The target is a viral N-acetyltransferase: MFSVKYFPNVDIDLLAEMASRLYDSYEYPRLEFSKREYLERVLLEGTTGSMFMCFEGDTPVGGITVSESMYDMHFNGTGQHVLNFVVLPHKHSAKIVRLLLNEHRTTLIRGGKDTWYSTTHRRDFYTLTTKYWRINV

The starting binder is a nanobody, numbered sequentially along its chain: QVQLQESGGGLVQAGGSLRLSCAASGTTFKILGMGWYRQAPGKEREFVATIFTASITDYADSVKGRFTISRDNAKNTVYLQMNSLKPEDTAVYYCAVRLARRGAPDYWGQGTQVTVSS

Every structure here, and every gain, loss or tie in binding, is computed rather than measured.

Is Leu32→Gln in the binder a favourable change for binding the target? No, it is predicted to be strongly unfavourable. Leu32, in CDR1, rests against the target's Leu43, Leu44 and Thr47, and with glutamine the complex has no reliable pose. A polar amide is probably a poor partner for this largely hydrophobic stretch of helix.

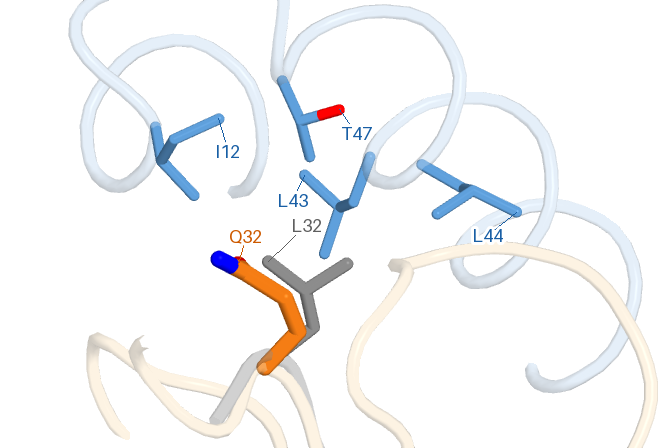
Leu32→Gln laid onto the earlier pose beside Ile12, Leu43, Leu44 and Thr47, with the old side chain grey, the new one orange and target residues blue. These views use one predicted model apiece and draw its polar contacts as dashes; only those that persist from model to model count as bonds in the text.

What is the effect of Ala54→Thr? Negative, according to the prediction. Ala54, in CDR2, lies against the target's Asp13 and hydrogen-bonds to it through the backbone. The variant cannot be placed with confidence, perhaps because threonine's branched side chain crowds that close approach.

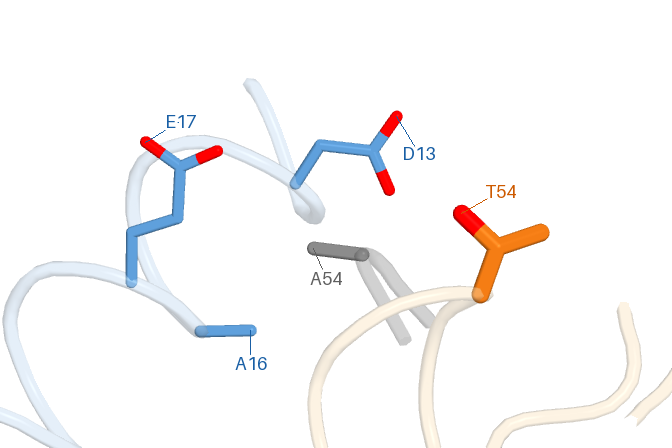
Ala54→Thr overlaid on the earlier pose, near the target's Asp13, Ala16 and Glu17.

Does Phe52→Asn/Ile56→His/Arg98→Met/Arg102→Ile improve binding? No, it makes predicted binding much worse. In CDR2, Phe52 sits against the target's Arg36, Leu39, Glu40 and Leu43, and Ile56 against Ala16 and Ser20. In CDR3, Arg98 grazes Glu40, while Arg102 hydrogen-bonds to the backbone of Glu45. No convincing pose survives. Making two hydrophobic contacts polar is a plausible cause, but the blame cannot be divided among four mutations.

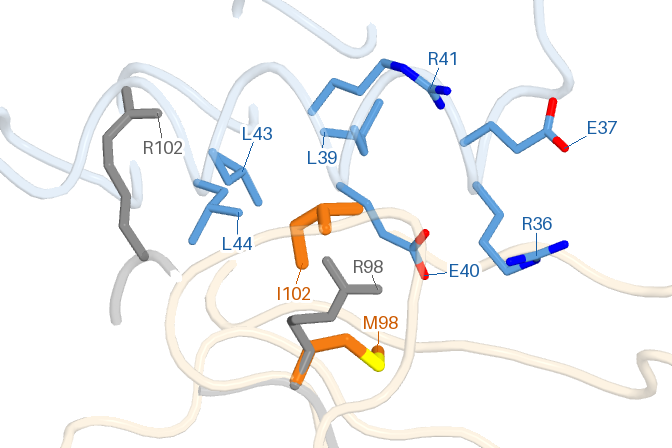
Arg98→Met and Arg102→Ile superimposed on the earlier pose, with target residues including Glu40, Arg41 and Leu44.

If the Asp58→Gly variant were built, would it beat the best design so far? Probably not; it is expected to fall far short. Asp58, in CDR2, presses against the target's Arg36 and hydrogen-bonds to its backbone. Glycine has no side chain to do either job, which may be why the binder's position becomes uncertain.

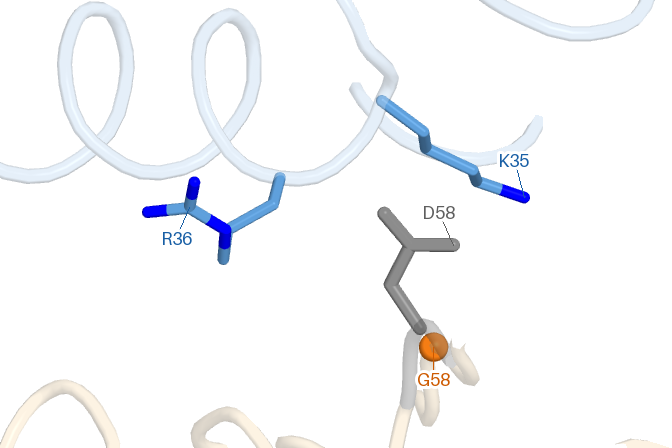
Asp58→Gly beside the target's Lys35 and Arg36.

Would Leu32→Ile/Phe52→Thr/Asp58→Asn/Arg101→Lys count as a favourable change? No, it is modelled as highly unfavourable. Arg101, in CDR3, only brushes the target's Leu44, but the other three mutations all alter established contacts. They reshape the side chain facing Leu43, Leu44 and Thr47, remove the ring spanning Arg36 to Leu43, and neutralise the charge beside Arg36. Any of these could contribute to the loss of a dependable pose.

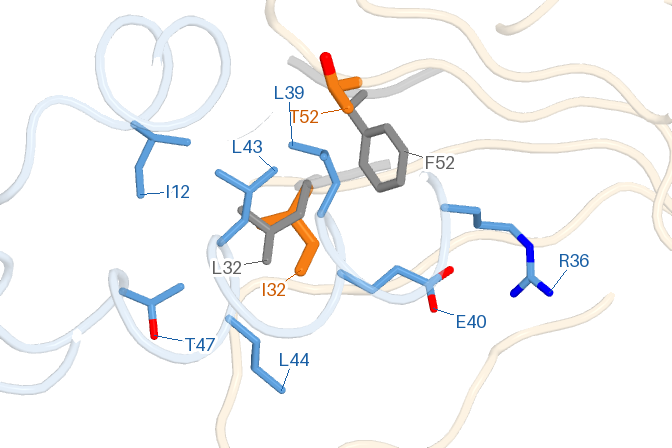
Leu32→Ile and Phe52→Thr laid onto the earlier pose, facing target residues including Arg36, Leu39, Leu43 and Thr47.

What does Asp58→Tyr do to binding? The computed effect is strongly negative. A large, neutral ring replaces the carboxylate at the backbone of the target's Arg36, and no clear binding arrangement emerges. Since removing the side chain and enlarging it both hurt, the site seems to favour a short hydrogen-bond acceptor, with a negative charge that suits the target's nearby Lys35 and Arg36.

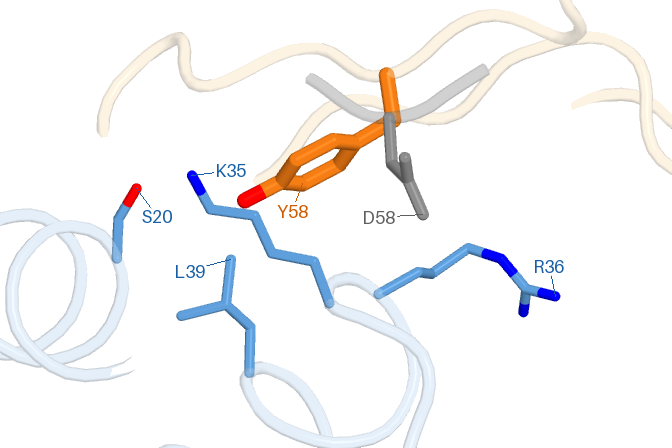
Asp58→Tyr with the target's Ser20, Lys35, Arg36 and Leu39.

Is binding improved by Ala54→Gly/Asp58→Phe? No, it is predicted to be far worse. Glycine removes the methyl group next to the target's Asp13, and phenylalanine cannot accept the hydrogen bond from the Arg36 backbone. The pose is again unresolved. Given the other results at position 58, losing aspartate could be enough, so this says little about Gly54 alone.

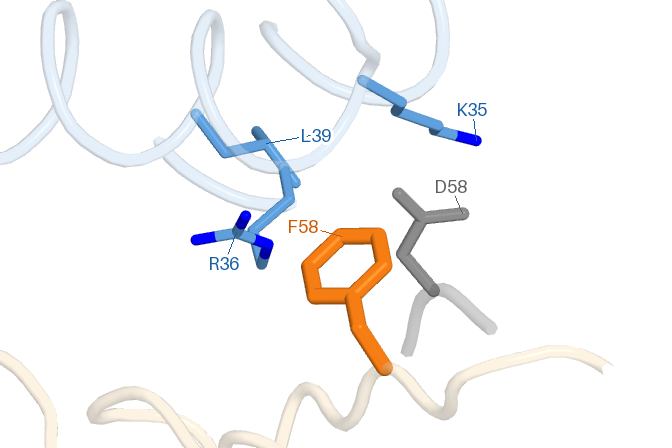
Asp58→Phe near the target's Lys35, Arg36 and Leu39.

Assuming Phe52→Tyr were made, would it outdo the best design so far? Probably not; it is expected to trail by a wide margin. The mutation adds just a hydroxyl to the ring lying against the target's Arg36, Leu39, Glu40 and Leu43, yet the variant finds no trustworthy pose. The ring may be too snugly enclosed to take an extra atom, especially one that needs a hydrogen-bond partner.

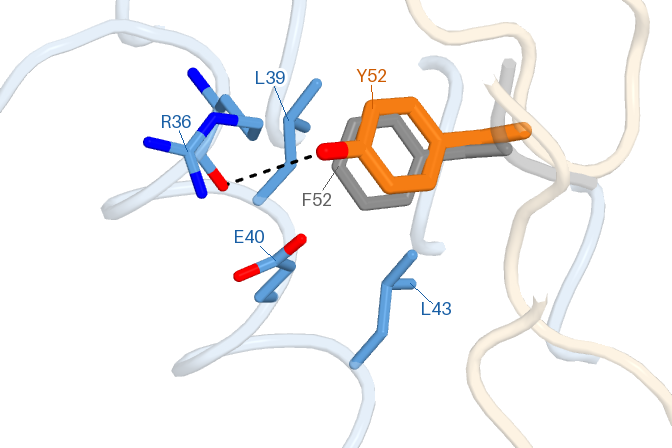
Phe52→Tyr among the target's Arg36, Leu39, Glu40 and Leu43.

Is Ile56→Phe a favourable swap? No, the prediction is strongly unfavourable. Ile56 meets the target's helix at Ala16 and Ser20, and with phenylalanine the docking becomes unreliable. Both side chains are hydrophobic, so size or shape is the likelier problem: a rigid ring may hold the loop away from these small residues.

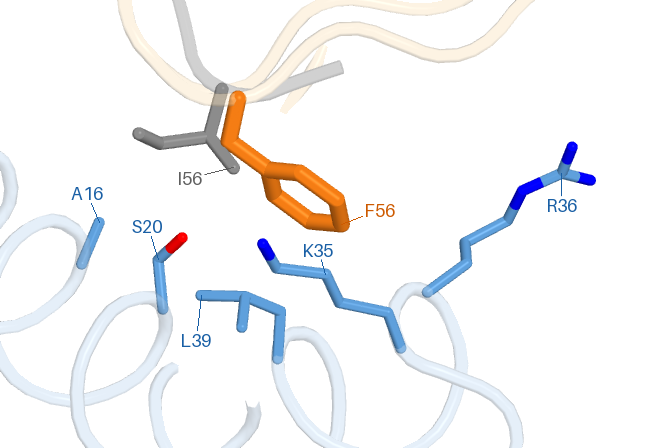
Ile56→Phe with the target's Ala16, Ser20, Lys35, Arg36 and Leu39.

What is the effect of Ile56→Val? Positive, as modelled. Valine keeps the contacts with the target's Ala16 and Ser20 and adds Glu17 and Leu39. Being one carbon smaller, it may settle more easily between the two helices, which also fits the phenylalanine result.

The rest of the loop adjusts. The binder's Thr53 gives up its contact with Ile12 and trades its hydrogen bond to Asp13 for simple packing, while Ala54 stops packing against Asp13. Val56 is carried forward.

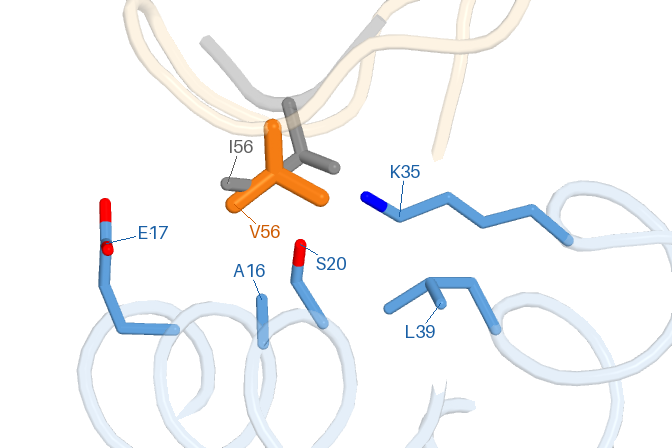
Ile56→Val beside the target's Ala16, Glu17, Ser20, Lys35 and Leu39.

Does Arg98→Leu improve binding? Yes, the prediction says it does. In the Val56 design, Arg98 forms a salt bridge with the target's Glu40, and leucine instead rests against that residue. Elsewhere, the binder's Leu32 picks up contact with Thr47, and Thr53 gains a hydrogen bond to Glu17.

A salt bridge made by a long, flexible side chain can be worth little once the costs of ordering it and shedding water are paid, which may explain why a compact nonpolar residue does better. Leu98 is kept.

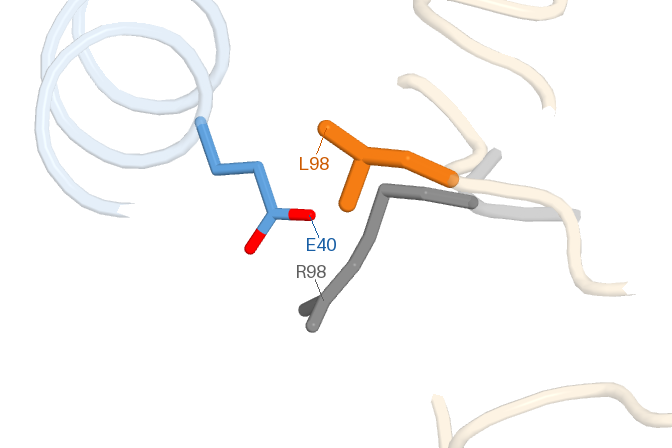
Arg98→Leu next to the target's Glu40.

Were Thr53→Pro/Arg102→Lys built, would it beat the best design so far? Most likely yes, going by the prediction. Thr53 touches the target's Asp13 and hydrogen-bonds to Glu17, whereas proline nestles against Ile12, Asp13 and Ala16. Arg102 leans on Thr48, whereas lysine lies along Leu44 and Glu45 and forms a salt bridge with the latter.

In CDR2, Ala54 regains its packing and backbone hydrogen bond with Asp13, and Val56 its contact with Ala16, while Ser55 and Val56 both let go of Glu17. Proline may stiffen the loop in a useful shape, and lysine supplies a complementary charge, but neither is tested alone. Both go forward.

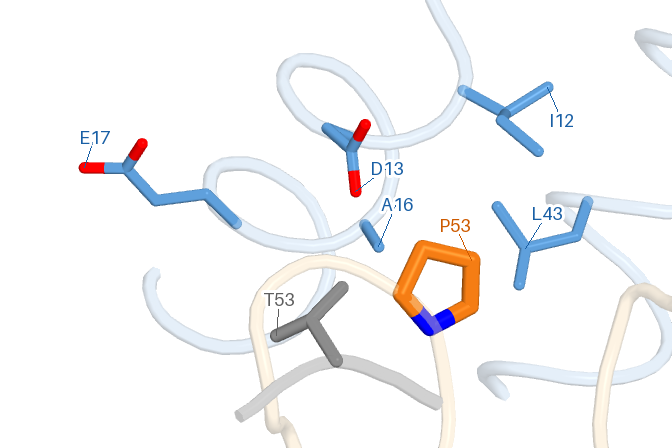
Thr53→Pro with the target's Ile12, Asp13, Ala16, Glu17 and Leu43.

Is Leu32→Phe/Pro53→Phe a favourable pair of mutations? No, it is computed to be very unfavourable. At this stage Leu32 touches the target's Ile12, Leu43, Leu44 and Thr47, and Pro53 touches Ile12, Asp13 and Ala16. With two phenylalanines, no credible pose is found. The rings may compete for room around Ile12, or the loop may miss proline's rigidity; either mutation could be responsible.

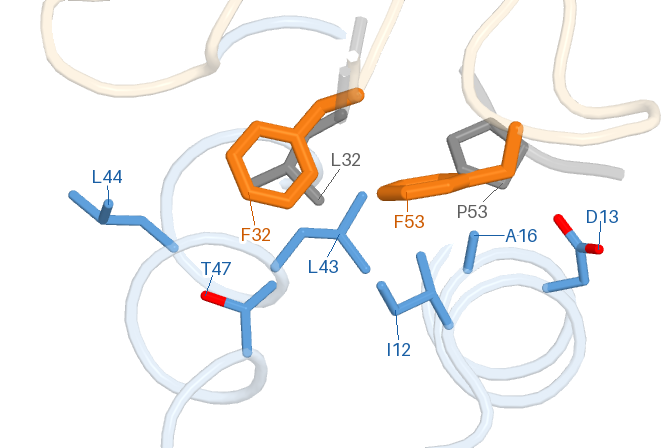
Leu32→Phe and Pro53→Phe overlaid on the earlier pose, near the target's Ile12, Asp13, Ala16, Leu43, Leu44 and Thr47.

What effect does Ser55→Asp have? A neutral one, by the prediction. Although position 55 lies in CDR2, neither serine nor aspartate keeps a consistent contact with the target here, so the new charge probably faces solvent. The best design so far retains serine.

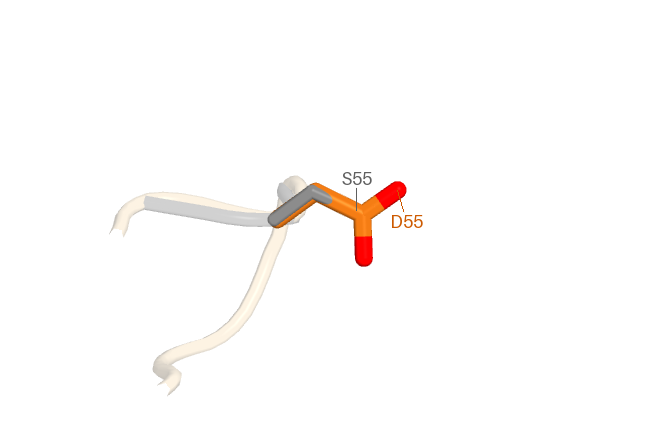
Ser55→Asp, with no target residue close enough to be drawn.

Does Leu99→Ile make for better binding? No, it is predicted to be roughly neutral. This CDR3 residue only skims the target's Leu44, before and after. Moving a branch within the side chain presumably matters little at so light a contact, and Leu99 stays.

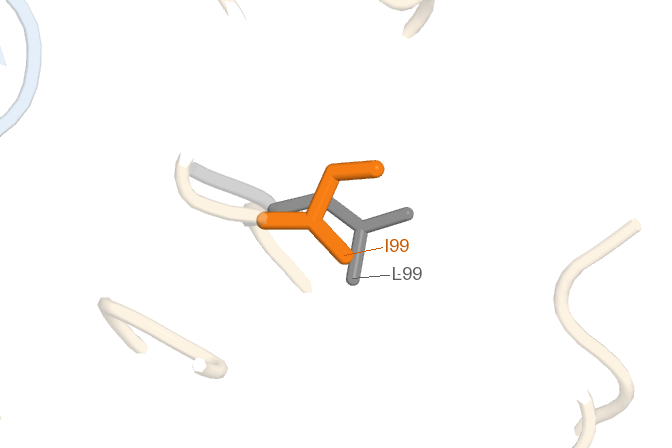
Leu99→Ile, with no target residue near enough to show.

Assuming Ser55→Asp/Arg101→Glu/Ala104→Gly/Asp106→Leu were built, would it beat the best design so far? Most likely yes; its predicted binding is better. Position 55 still has no lasting contact, and Glu101 grazes the target's Leu44 just as arginine does. Gly104 and Leu106, both in CDR3, come just within reach of Leu44 and Glu40 respectively, where their predecessors make no regular contact.

Such faint contacts do not explain the gain. Ser55→Asp is neutral alone, which points towards the CDR3 mutations without singling one out. All four are kept.

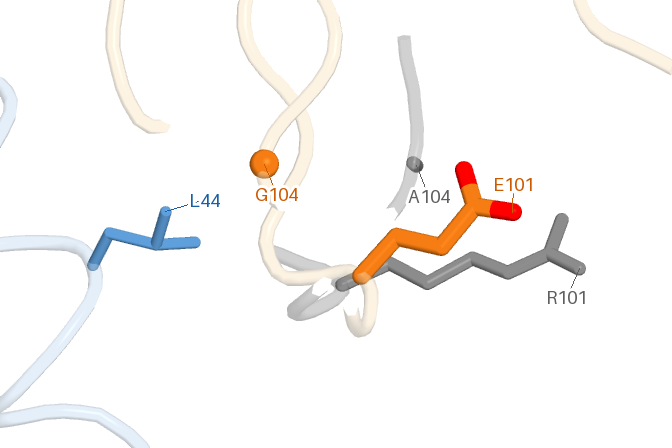
Arg101→Glu and Ala104→Gly near the target's Leu44.

That variant is the best overall, with a confidently modelled interface and much better predicted binding than the starting nanobody. It carries Thr53→Pro/Ser55→Asp/Ile56→Val/Arg98→Leu/Arg101→Glu/Arg102→Lys/Ala104→Gly/Asp106→Leu.

Its sequence is: QVQLQESGGGLVQAGGSLRLSCAASGTTFKILGMGWYRQAPGKEREFVATIFPADVTDYADSVKGRFTISRDNAKNTVYLQMNSLKPEDTAVYYCAVLLAEKGGPLYWGQGTQVTVSS

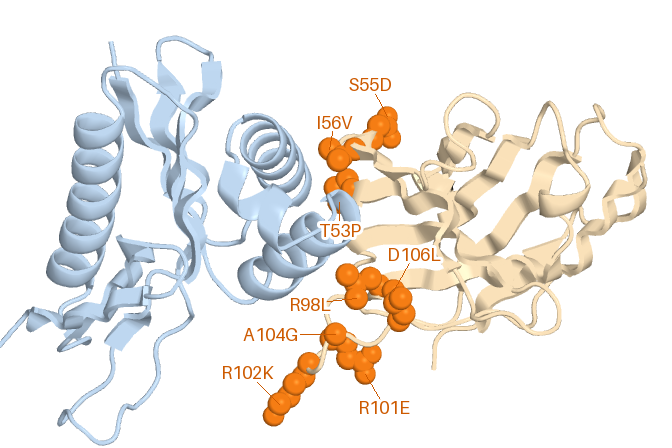
The whole final complex, with the target pale blue, the binder pale orange and side chains that differ from the start shown as orange spheres.

The predictions favour a binder that fits closely against two target helices, one running from Ile12 to Ser20 and the other from Lys35 to Thr47. On the second, they favour Leu32 against Leu43, Leu44 and Thr47, an unadorned Phe52 ring across Arg36, Leu39, Glu40 and Leu43, and a short, acidic Asp58 bonded to the Arg36 backbone. The binder's Tyr37, Phe47 and Thr50 also surround Arg36, though none is varied here. Opposite the target's Glu40, nonpolar Leu98 is preferred to arginine.

On the first helix, the predictions favour compact CDR2 side chains: Ala54 at Asp13, Val56 reaching from Ala16 and Ser20 across to Leu39, and Pro53 against Ile12, Asp13 and Ala16. Proline's support comes only in partnership with Lys102, whose salt bridge is not among the final design's main contacts. Binder positions 55 and 99 each tolerate the substitution tried.

The changes to avoid, on these predictions, are a polar amide at binder position 32, an added hydroxyl at 52, extra bulk at 54 or 56, and the loss of aspartate at 58.